Substitutions in an antibody Fv modelled against phosphocarrier protein HPr

The starting design was an antibody Fv positioned over loops and adjoining helix ends of the phosphocarrier protein HPr from Spirochaetaceae. All structures and effects described here came from computational prediction, and none was measured.

Target sequence: MIEETVQVVTEEGLHTRPANQFVKLAKGFDSLITITKGEKTATGTSLLKIMKLGVVQGDTVTLAVNGEDEQQAMEAVRALLLGTGQGGEGTMGETS

Starting design: VH: QVQLVQSGAEVKKPGASVKVSCKAFGYTSTSRLSHWVRQAPGQGLEWVGWIDLEDGDTNYAQKFQGRVTMTRDTSISTAYMELSRLRSDDTAVYYCARPDPDNPGRIIWGQGTMVTVSS VL: DIQMTQSPSSVSASVGDRVTIACRASESIIKRLNWYQQRPGKAPQLLIYAADNLASGVPSRFSGSGSGTDFTLTINSLQPEDFATYYCQQKFGYSRTFGGGTKLEIK

Co-folded model of the target and the binder:
């Protein structure tokens, strides 16, 4: 399991569009992904729970990732929150 | 510790269906995805699909769309794969596989279930 | 569908040899590639994950490399227990695809 604290730099935080991008990205990994803000925790594959975290630009969140692809999953979701593009995300939007 | 135990071998006639079970034993955090992989005698590995054990969502290889259904029963830690309209080239060993939640660099495989389709 | 082409389909080698197995994806998968080892009559076992990371308990004579579309598994100083079939598998997006396999046989 990997755990990292990330400051969110995306302008919309984790509201509707970035939250949907996060969910689509997370579903492509075998790892279990969770996001924590304060005392609230959301699974990375639940759009509703992610939006209920109320994450805005500048907030600090904790990412926890556990699985055989945890390093790549952490790298991908960290990049999304930091606004640093991620290779191949176009194909991550396919079905679930 | 973590172990996947599959249902026993099956012999089926063409046109029938088969349902293979995969029960998880041993503890800890849930794996999110349970995969199914098959191998015909003397042939290579072929991915059939996965089921998301959290929400029941599935993804199947295009070859199996319309013939495979994956389900799970979380109350007994069991995933299922059902393959319908069987034909002789579905004869294979069918494996389930999940990441080891306690050791991320490891994948746990079931022992395999031989499905033989013959007239 | 991402296609995985694995070569050669078989290799004959001696203990102590260095063996290289190639895998090519039909489109970029970045480093989302696993290698598996399968001994006869056994389930596959994870060998390399994320293109170049050794799985738990895998000897250092195994190594993986590559990114994008071209990937390589290398076995240095081949041991008797390494005679098996090796598969690559892409894990990009939602689907998975195995390569056709490479059977490594004793010369």
């Amino acid at each position: 399991m990997i755990e990292e604290t990330v400051q969110v730099v995306t302008e919309e935080g984790l509201h509707t569009r970035p939250a949907n991008q996060f969910v689509k990205l997370a579903k492509g990994f075998d790892s279990l992904i969770t996001i924590t803000k304060g005392e609230k925790t959301a699974t990375g594959t639940s759009l509703l729970k992610i939006m209920k975290l109320g994450v805005v630009q500048g907030d600090t969140v904790t990412l926890a990732v556990n699985g055989e692809d945890e390093q790549q999953a952490m790298e991908a979701v960290r990049a999304l929150l930091l606004g640093t593009g991620q290779g191949g995300e176009g194909t991550m939007g396919e079905t679930s | 510790q973590v172990q996947l135990v599959q249902s026993g071998a099956e012999v089926k006639k063409p046109g029938a269906s088969v349902k293979v079970s995969c029960k998880a034993f041993g503890y800890t955090s849930t794996s999110r995805l349970s995969h199914w992989v098959r191998q015909a005698p003397g042939q290579g590995l072929e991915w059939v699909g996965w089921i998301d054990l959290e929400d029941g969502d599935t993804n199947y290889a295009q070859k199996f769309q319309g013939r495979v259904t994956m389900t799970r029963d979380t109350s007994i830690s069991t995933a299922y794969m059902e393959l319908s309209r069987l034909r002789s080239d579905d004869t294979a060993v069918y494996y389930c596989a999940r990441p080891d939640p306690d050791n991320p660099g490891r994948i746990i495989w079931g022992q395999g279930t031989m499905v033989t389709v013959s007239s | 569908d991402i296609q995985m082409t694995q070569s050669p389909s078989s290799v004959s080698a001696s203990v102590g040899d260095r063996v290289t197995i190639a895998c090519r994806a039909s489109e970029s998968i970045i480093k989302r590639l696993n290698w598996y080892q399968q001994r006869p009559g056994k389930a596959p076992q994870l060998l390399i994950y994320a293109a170049d990371n050794l799985a738990s308990g895998v000897p250092s004579r195994f190594s993986g490399s590559g990114s994008g579309t071209d990937f390589t598994l290398t076995i240095n100083s081949l041991q008797p227990e390494d005679f098996a079939t090796y598969y690559c598998q892409q894990k990009f997006g939602y689907s998975r695809t195995f390569g056709g396999g490479t059977k490594l046989e004793i010369k």

Binder residues carry the prefix H: (heavy chain) or L: (light chain), and target residues have none. Numbering is sequential along each chain.

At the start, H:Asp52, H:Asp55 and H:Asp57 formed salt bridges with Lys27. L:Lys91 paired with the acidic Asp30, Glu68 and Asp69, while L:Arg96 and H:His35 also engaged Asp30. H:Arg32 hydrogen-bonded to the backbone of Lys27, Phe29 and Ser31, L:Arg32 and L:Arg96 to that of Gly28, and L:Tyr94 to that of Lys24. Each variant was built on and compared with the baseline, the best design up to that point.

1. H:L33F + H:P104H was disfavored by the calculation. H:Phe33 kept the leucine's contact with Asp30 and also reached Lys27, from which H:Arg32 disengaged. H:His104 hydrogen-bonded to Glu70 but gave up the proline's packing against Gly67 and Glu70 and its backbone hydrogen bond with Glu68. Either disturbance could have outweighed the new contacts.

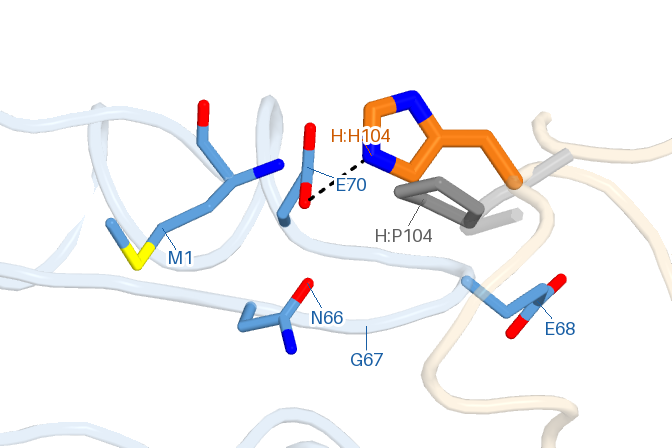
H:P104H near Gly67, Glu68 and Glu70, with the old side chain in gray, the new one in orange and target residues in blue. Each close-up shows one of several predicted models, with close polar atoms joined by dashes; the text counts only contacts that most of the models share.

2. With H:R32P + L:R96Y, predicted affinity fell sharply. The variant could not be placed reliably on the target. Proline cannot donate the hydrogen bonds that H:Arg32 had supplied, and tyrosine lacks the charge that had paired L:Arg96 with Asp30. This baseline may have been unable to spare both arginines.

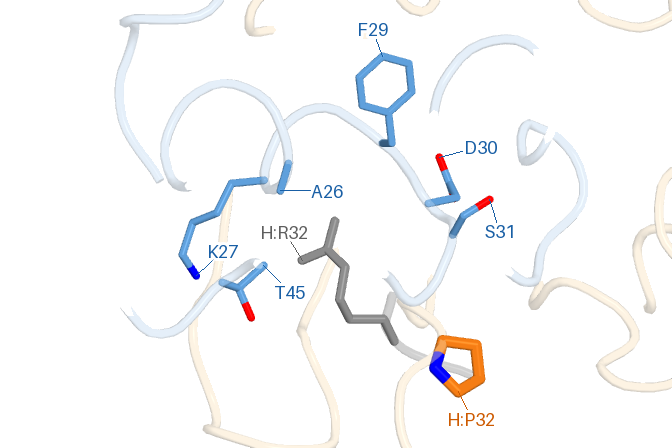
H:R32P, superimposed on the baseline pose, beside Lys27, Phe29 and Ser31.

3. L:K31T + L:F92A left predicted affinity about the same and was not kept. L:Thr31 preserved a backbone hydrogen bond to Gln72 and added one through its hydroxyl. Neither phenylalanine nor alanine at L:92 touched the target consistently, suggesting a peripheral position.

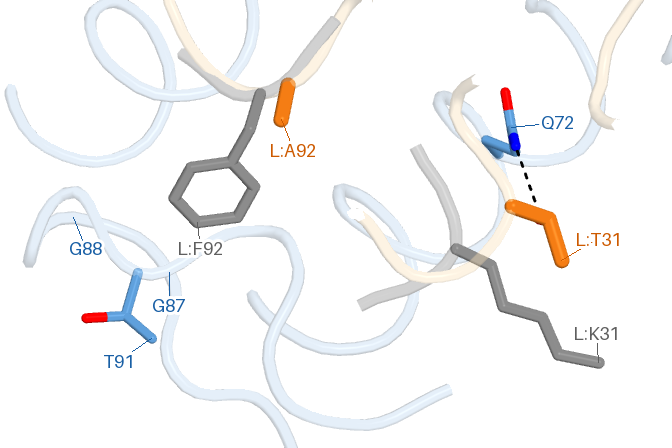
L:K31T + L:F92A with Gln72, Gly87, Gly88 and Thr91.

4. H:P104I + L:Y94F was expected to reduce affinity. Phenylalanine lacks the hydroxyl with which L:Tyr94 could bond to the Lys24 backbone, and isoleucine replaced a rigid proline that had rested against Gly67 and Glu70. The modelled complex was too uncertain to show what took the place of those contacts.

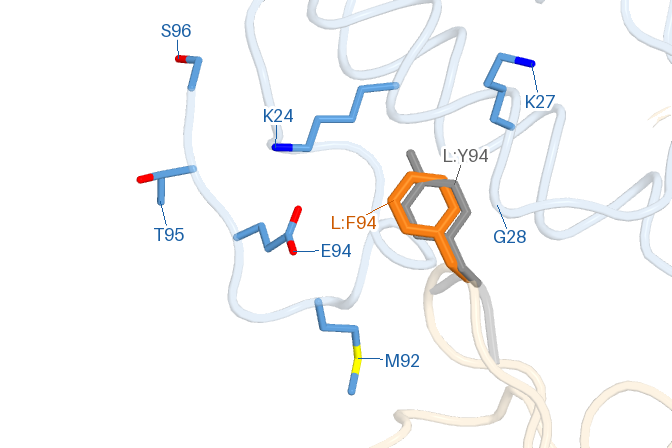
L:Y94F beside Lys24, Lys27 and Gly28.

5. For H:P104V + L:Y94F, predicted affinity fell. H:Val104 lay against Gly67, Glu68 and Glu70 without the backbone hydrogen bond to Glu68. L:Phe94 still covered Lys27 and Gly28 but no longer bonded to Lys24. Nonpolar contact apparently did not make up for the missing hydrogen bonds.

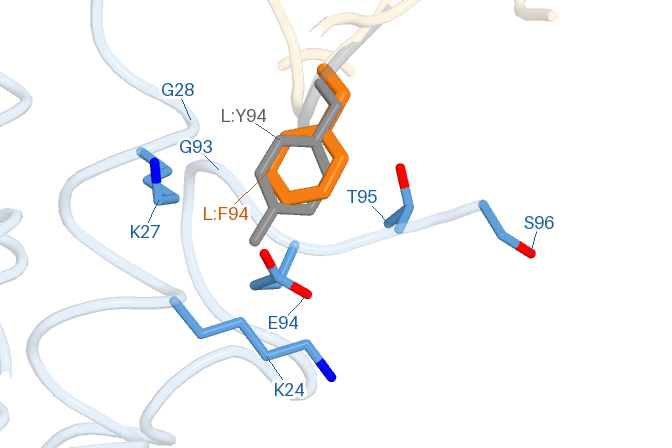
L:Y94F with target residues Lys24, Lys27, Gly28 and Gly93.

6. The calculation was about neutral toward H:P101F + H:P104I + L:Y94F, and the baseline stood. H:Phe101 retained the proline's backbone hydrogen bond to Asn66 and added packing against Ser31, Leu32 and Asn66. H:Ile104 only grazed the target, and L:Phe94 again lacked the bond to Lys24. Because only H:P101F separated this variant from variant 4, it accounted for the recovery, probably by laying its ring over Leu32 and its neighbors.

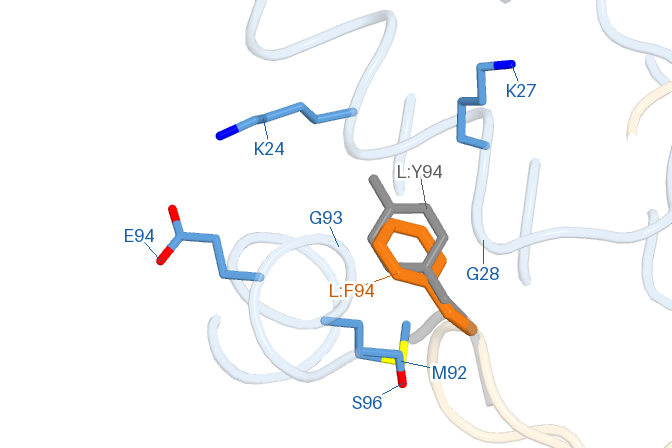
L:Y94F with Lys24, Lys27, Gly28 and Met92.

7. H:R32K + L:N53T was strongly disfavored by the calculation, and no dependable binding geometry emerged. L:Asn53 had only brushed Gln71, which made H:R32K the likelier cause. Lysine keeps the charge but cannot span several backbone carbonyls in the way arginine's flat guanidinium group does, which may have mattered in this baseline.

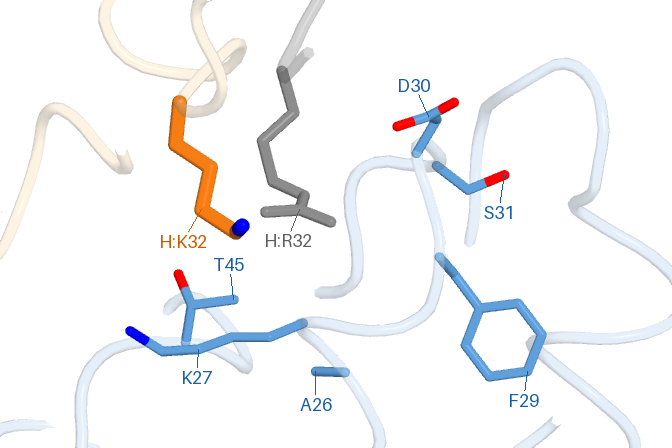
H:R32K beside Lys27, Phe29, Asp30 and Ser31.

8. With H:L33K + H:P101F + H:P104I, predicted affinity rose, and the variant became the baseline. Where leucine had merely rested against Asp30, H:Lys33 formed a salt bridge with it and hydrogen-bonded to the backbone of Lys27 and Phe29, while H:Arg32 released Lys27. H:Phe101 again covered Ser31, Leu32 and Asn66, and H:Ile104 met Gly67. An amine plausibly suited this cluster of oxygens better than a hydrocarbon did. However, the variant differed from variant 6 in also keeping L:Tyr94, so the lysine's share was not isolated.

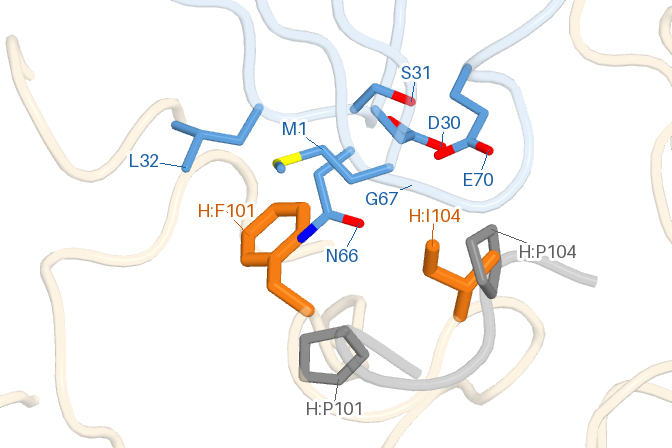
H:P101F + H:P104I with Ser31, Leu32, Asn66 and Gly67.

9. H:R32E + L:N34S was expected to leave affinity roughly unchanged and was not carried forward. H:Glu32 made no lasting contact, whereas arginine had bonded to the Phe29 and Ser31 backbone and touched Leu32. L:Ser34, like asparagine in this baseline, only skimmed Glu68, and L:Lys91 lost its salt bridge to Asp69. Tolerance of the charge reversal suggested that H:Lys33 had taken over the anchoring role of H:Arg32.

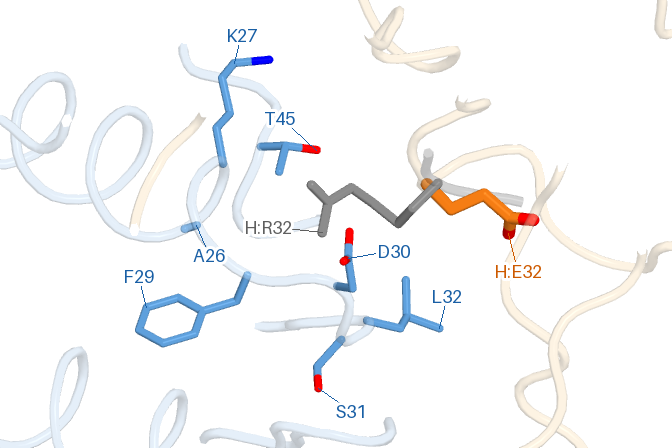
H:R32E near Phe29, Ser31 and Leu32.

10. The calculation disfavored L:N34Y + L:G93S + L:R96N. The short, neutral L:Asn96 lost both the salt bridge to Asp30 and the hydrogen bond to Gly28, a likely source of the decline. L:Tyr34 pressed against Glu68, L:Ser93 remained marginal, and L:Lys91 parted from Asp69. New packing by L:Phe92 against the target's Met92 and Gly93 did not compensate.

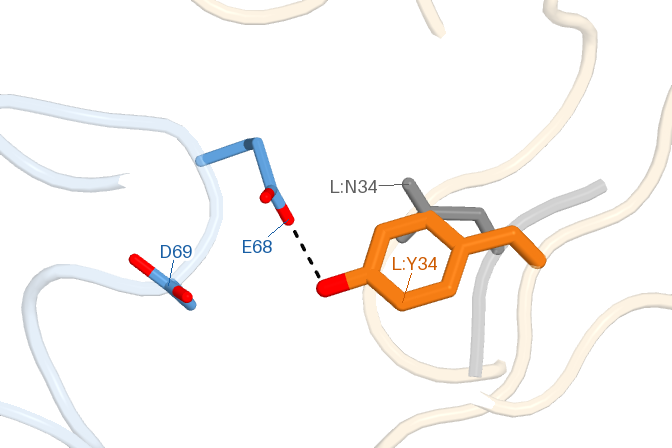
L:N34Y beside Glu68 and Asp69.

11. L:F92H + L:R96P was expected to reduce affinity greatly. L:His92 lost the phenylalanine's contact with Glu89, and L:Pro96 engaged neither Gly28 nor Asp30. The links from L:Arg32 to Gly28 and from L:Lys91 to Asp69 also disappeared. Besides removing a charge, proline may have reshaped the loop and unsettled the surrounding polar network.

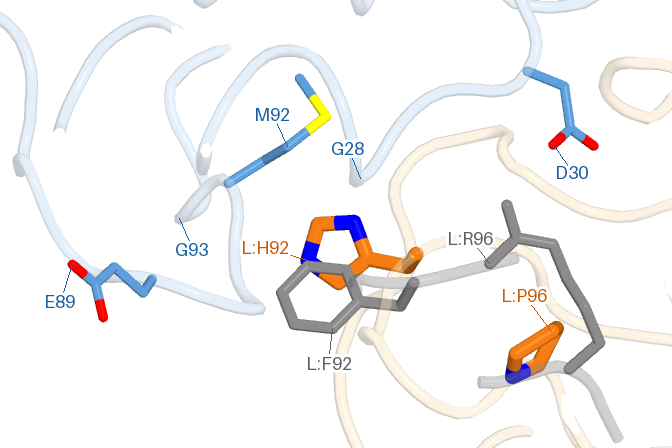
L:F92H + L:R96P with Gly28, Asp30 and Glu89.

12. With L:N34Y + L:F92I, predicted affinity fell steeply. L:Tyr34 again lay against Glu68, while L:Ile92 failed to hold Glu89. The bulky tyrosine may have crowded the acidic loop, although the accompanying loss of the salt bridge from L:Lys91 to Asp69 had been tolerated in variant 9. As in variant 11, L:Arg32 lost its hydrogen bond to Gly28, which perhaps better explained the size of the drop.

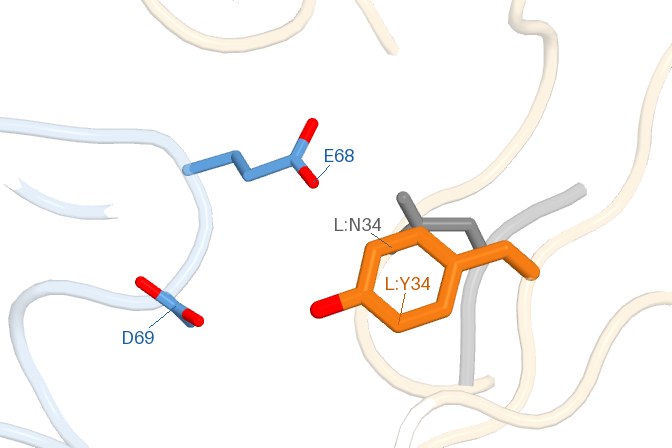
L:N34Y next to Glu68 and Asp69.

13. H:R32P + H:F101P scarcely altered predicted affinity, so the baseline was retained. H:Pro101 kept the backbone hydrogen bond to Asn66 but lost the aromatic packing. H:Pro32 exchanged the arginine's hydrogen bonds for close contact with Asp30, Ser31 and Leu32, possibly making up for part of the surface that phenylalanine had vacated.

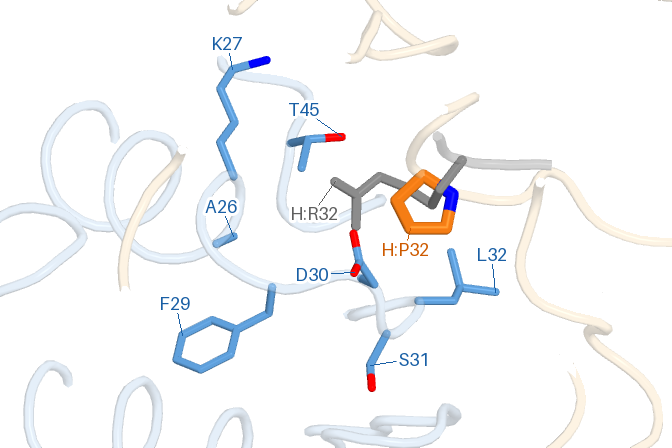
H:R32P beside Asp30, Ser31 and Leu32.

14. H:S31Q + H:R32G was favored by the calculation and became the baseline. H:Gln31 reached Leu32, whereas the shorter serine had made no persistent contact. H:Gly32 gave up the arginine's hydrogen bonds and only brushed Leu32. Elsewhere, L:Lys91 gained packing against Asp30, and H:Phe101 lost its packing against Asn66. With H:Lys33 in place, glycine may have given the loop room to settle, but the two substitutions were not tested separately.

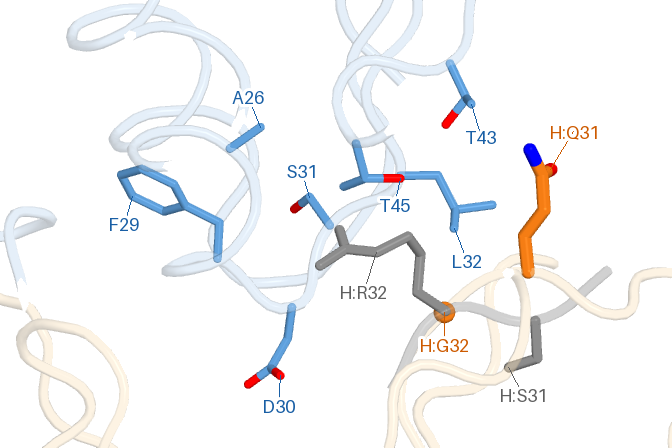
H:S31Q + H:R32G with target residues Ser31, Leu32, Thr43 and Thr45.

15. H:D55E + L:F92G was expected to enhance affinity and was adopted as the baseline. The longer H:Glu55 lay against Thr45 and Ser46 instead of pairing with Lys27, and L:Gly92 dropped the phenylalanine's contact with Gly90. H:Asp52 also lost its salt bridge to Lys27, and H:Glu54 left Thr43. These changes, mostly losses, did not readily explain the gain.

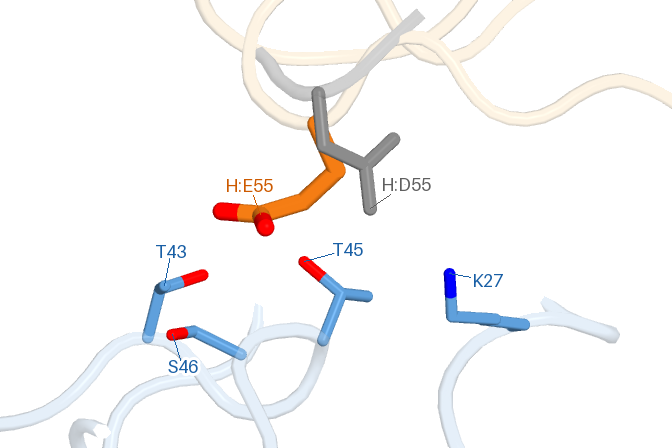
H:D55E with Lys27, Thr43, Thr45 and Ser46.

16. For H:I104D + L:G93Y, predicted affinity fell by a wide margin. Where glycine had hardly touched the target, L:Tyr93 hydrogen-bonded to the backbone of Gly28 and Glu89 and rested against Glu89 and Met92. H:Asp104, however, lost the packing against Gly67 and brought a negative charge near Glu68. Repulsion there, or strain from replacing a flexible glycine, could have outweighed the added contacts.

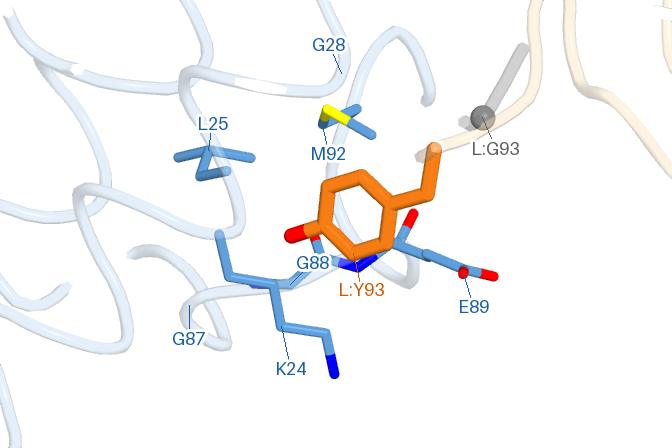
L:G93Y with Gly28, Glu89 and Met92.

The best design overall was variant 15, which carried H:S31Q + H:R32G + H:L33K + H:D55E + H:P101F + H:P104I + L:F92G. Its predicted affinity was far above that of the starting design, and its interface was modelled with confidence.

Final design: VH: QVQLVQSGAEVKKPGASVKVSCKAFGYTSTQGKSHWVRQAPGQGLEWVGWIDLEEGDTNYAQKFQGRVTMTRDTSISTAYMELSRLRSDDTAVYYCARPDFDNIGRIIWGQGTMVTVSS VL: DIQMTQSPSSVSASVGDRVTIACRASESIIKRLNWYQQRPGKAPQLLIYAADNLASGVPSRFSGSGSGTDFTLTINSLQPEDFATYYCQQKGGYSRTFGGGTKLEIK

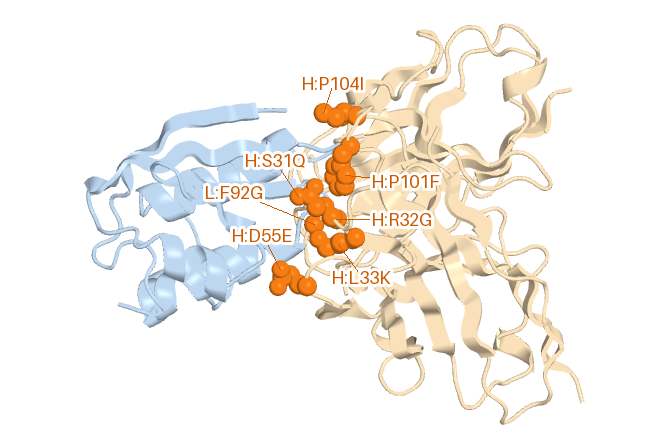
The whole final complex, with the target in pale blue, the binder in pale orange and side chains that differ from the start as orange spheres.

Taken together, the predictions favored positively charged hydrogen-bond donors facing Asp30, Glu68, Asp69 and the backbone from Lys27 to Phe29. H:Lys33, L:Arg32, L:Lys91 and L:Arg96 filled this role, supported by the polar H:His35 and L:Asn34, while the acidic H:Asp57 paired with Lys27. Around that core, the preferred design used L:Tyr94 to bond to Lys24, H:Phe101 and H:Gln31 to cover Leu32, the nonpolar H:Ile104 to meet Gly67, and H:Glu55 to reach Thr45 and Ser46. Glycine sufficed at L:92, and at H:32 once H:Lys33 was present.

The calculation disfavored variants that replaced L:Arg96, removed H:Arg32 without a neighboring donor, or placed tyrosine at L:34 or aspartate at H:104. No variant lacking the L:Tyr94 hydroxyl improved on its baseline. Since each of these changes came with other substitutions, they stand as likely liabilities whose individual effects remain uncertain.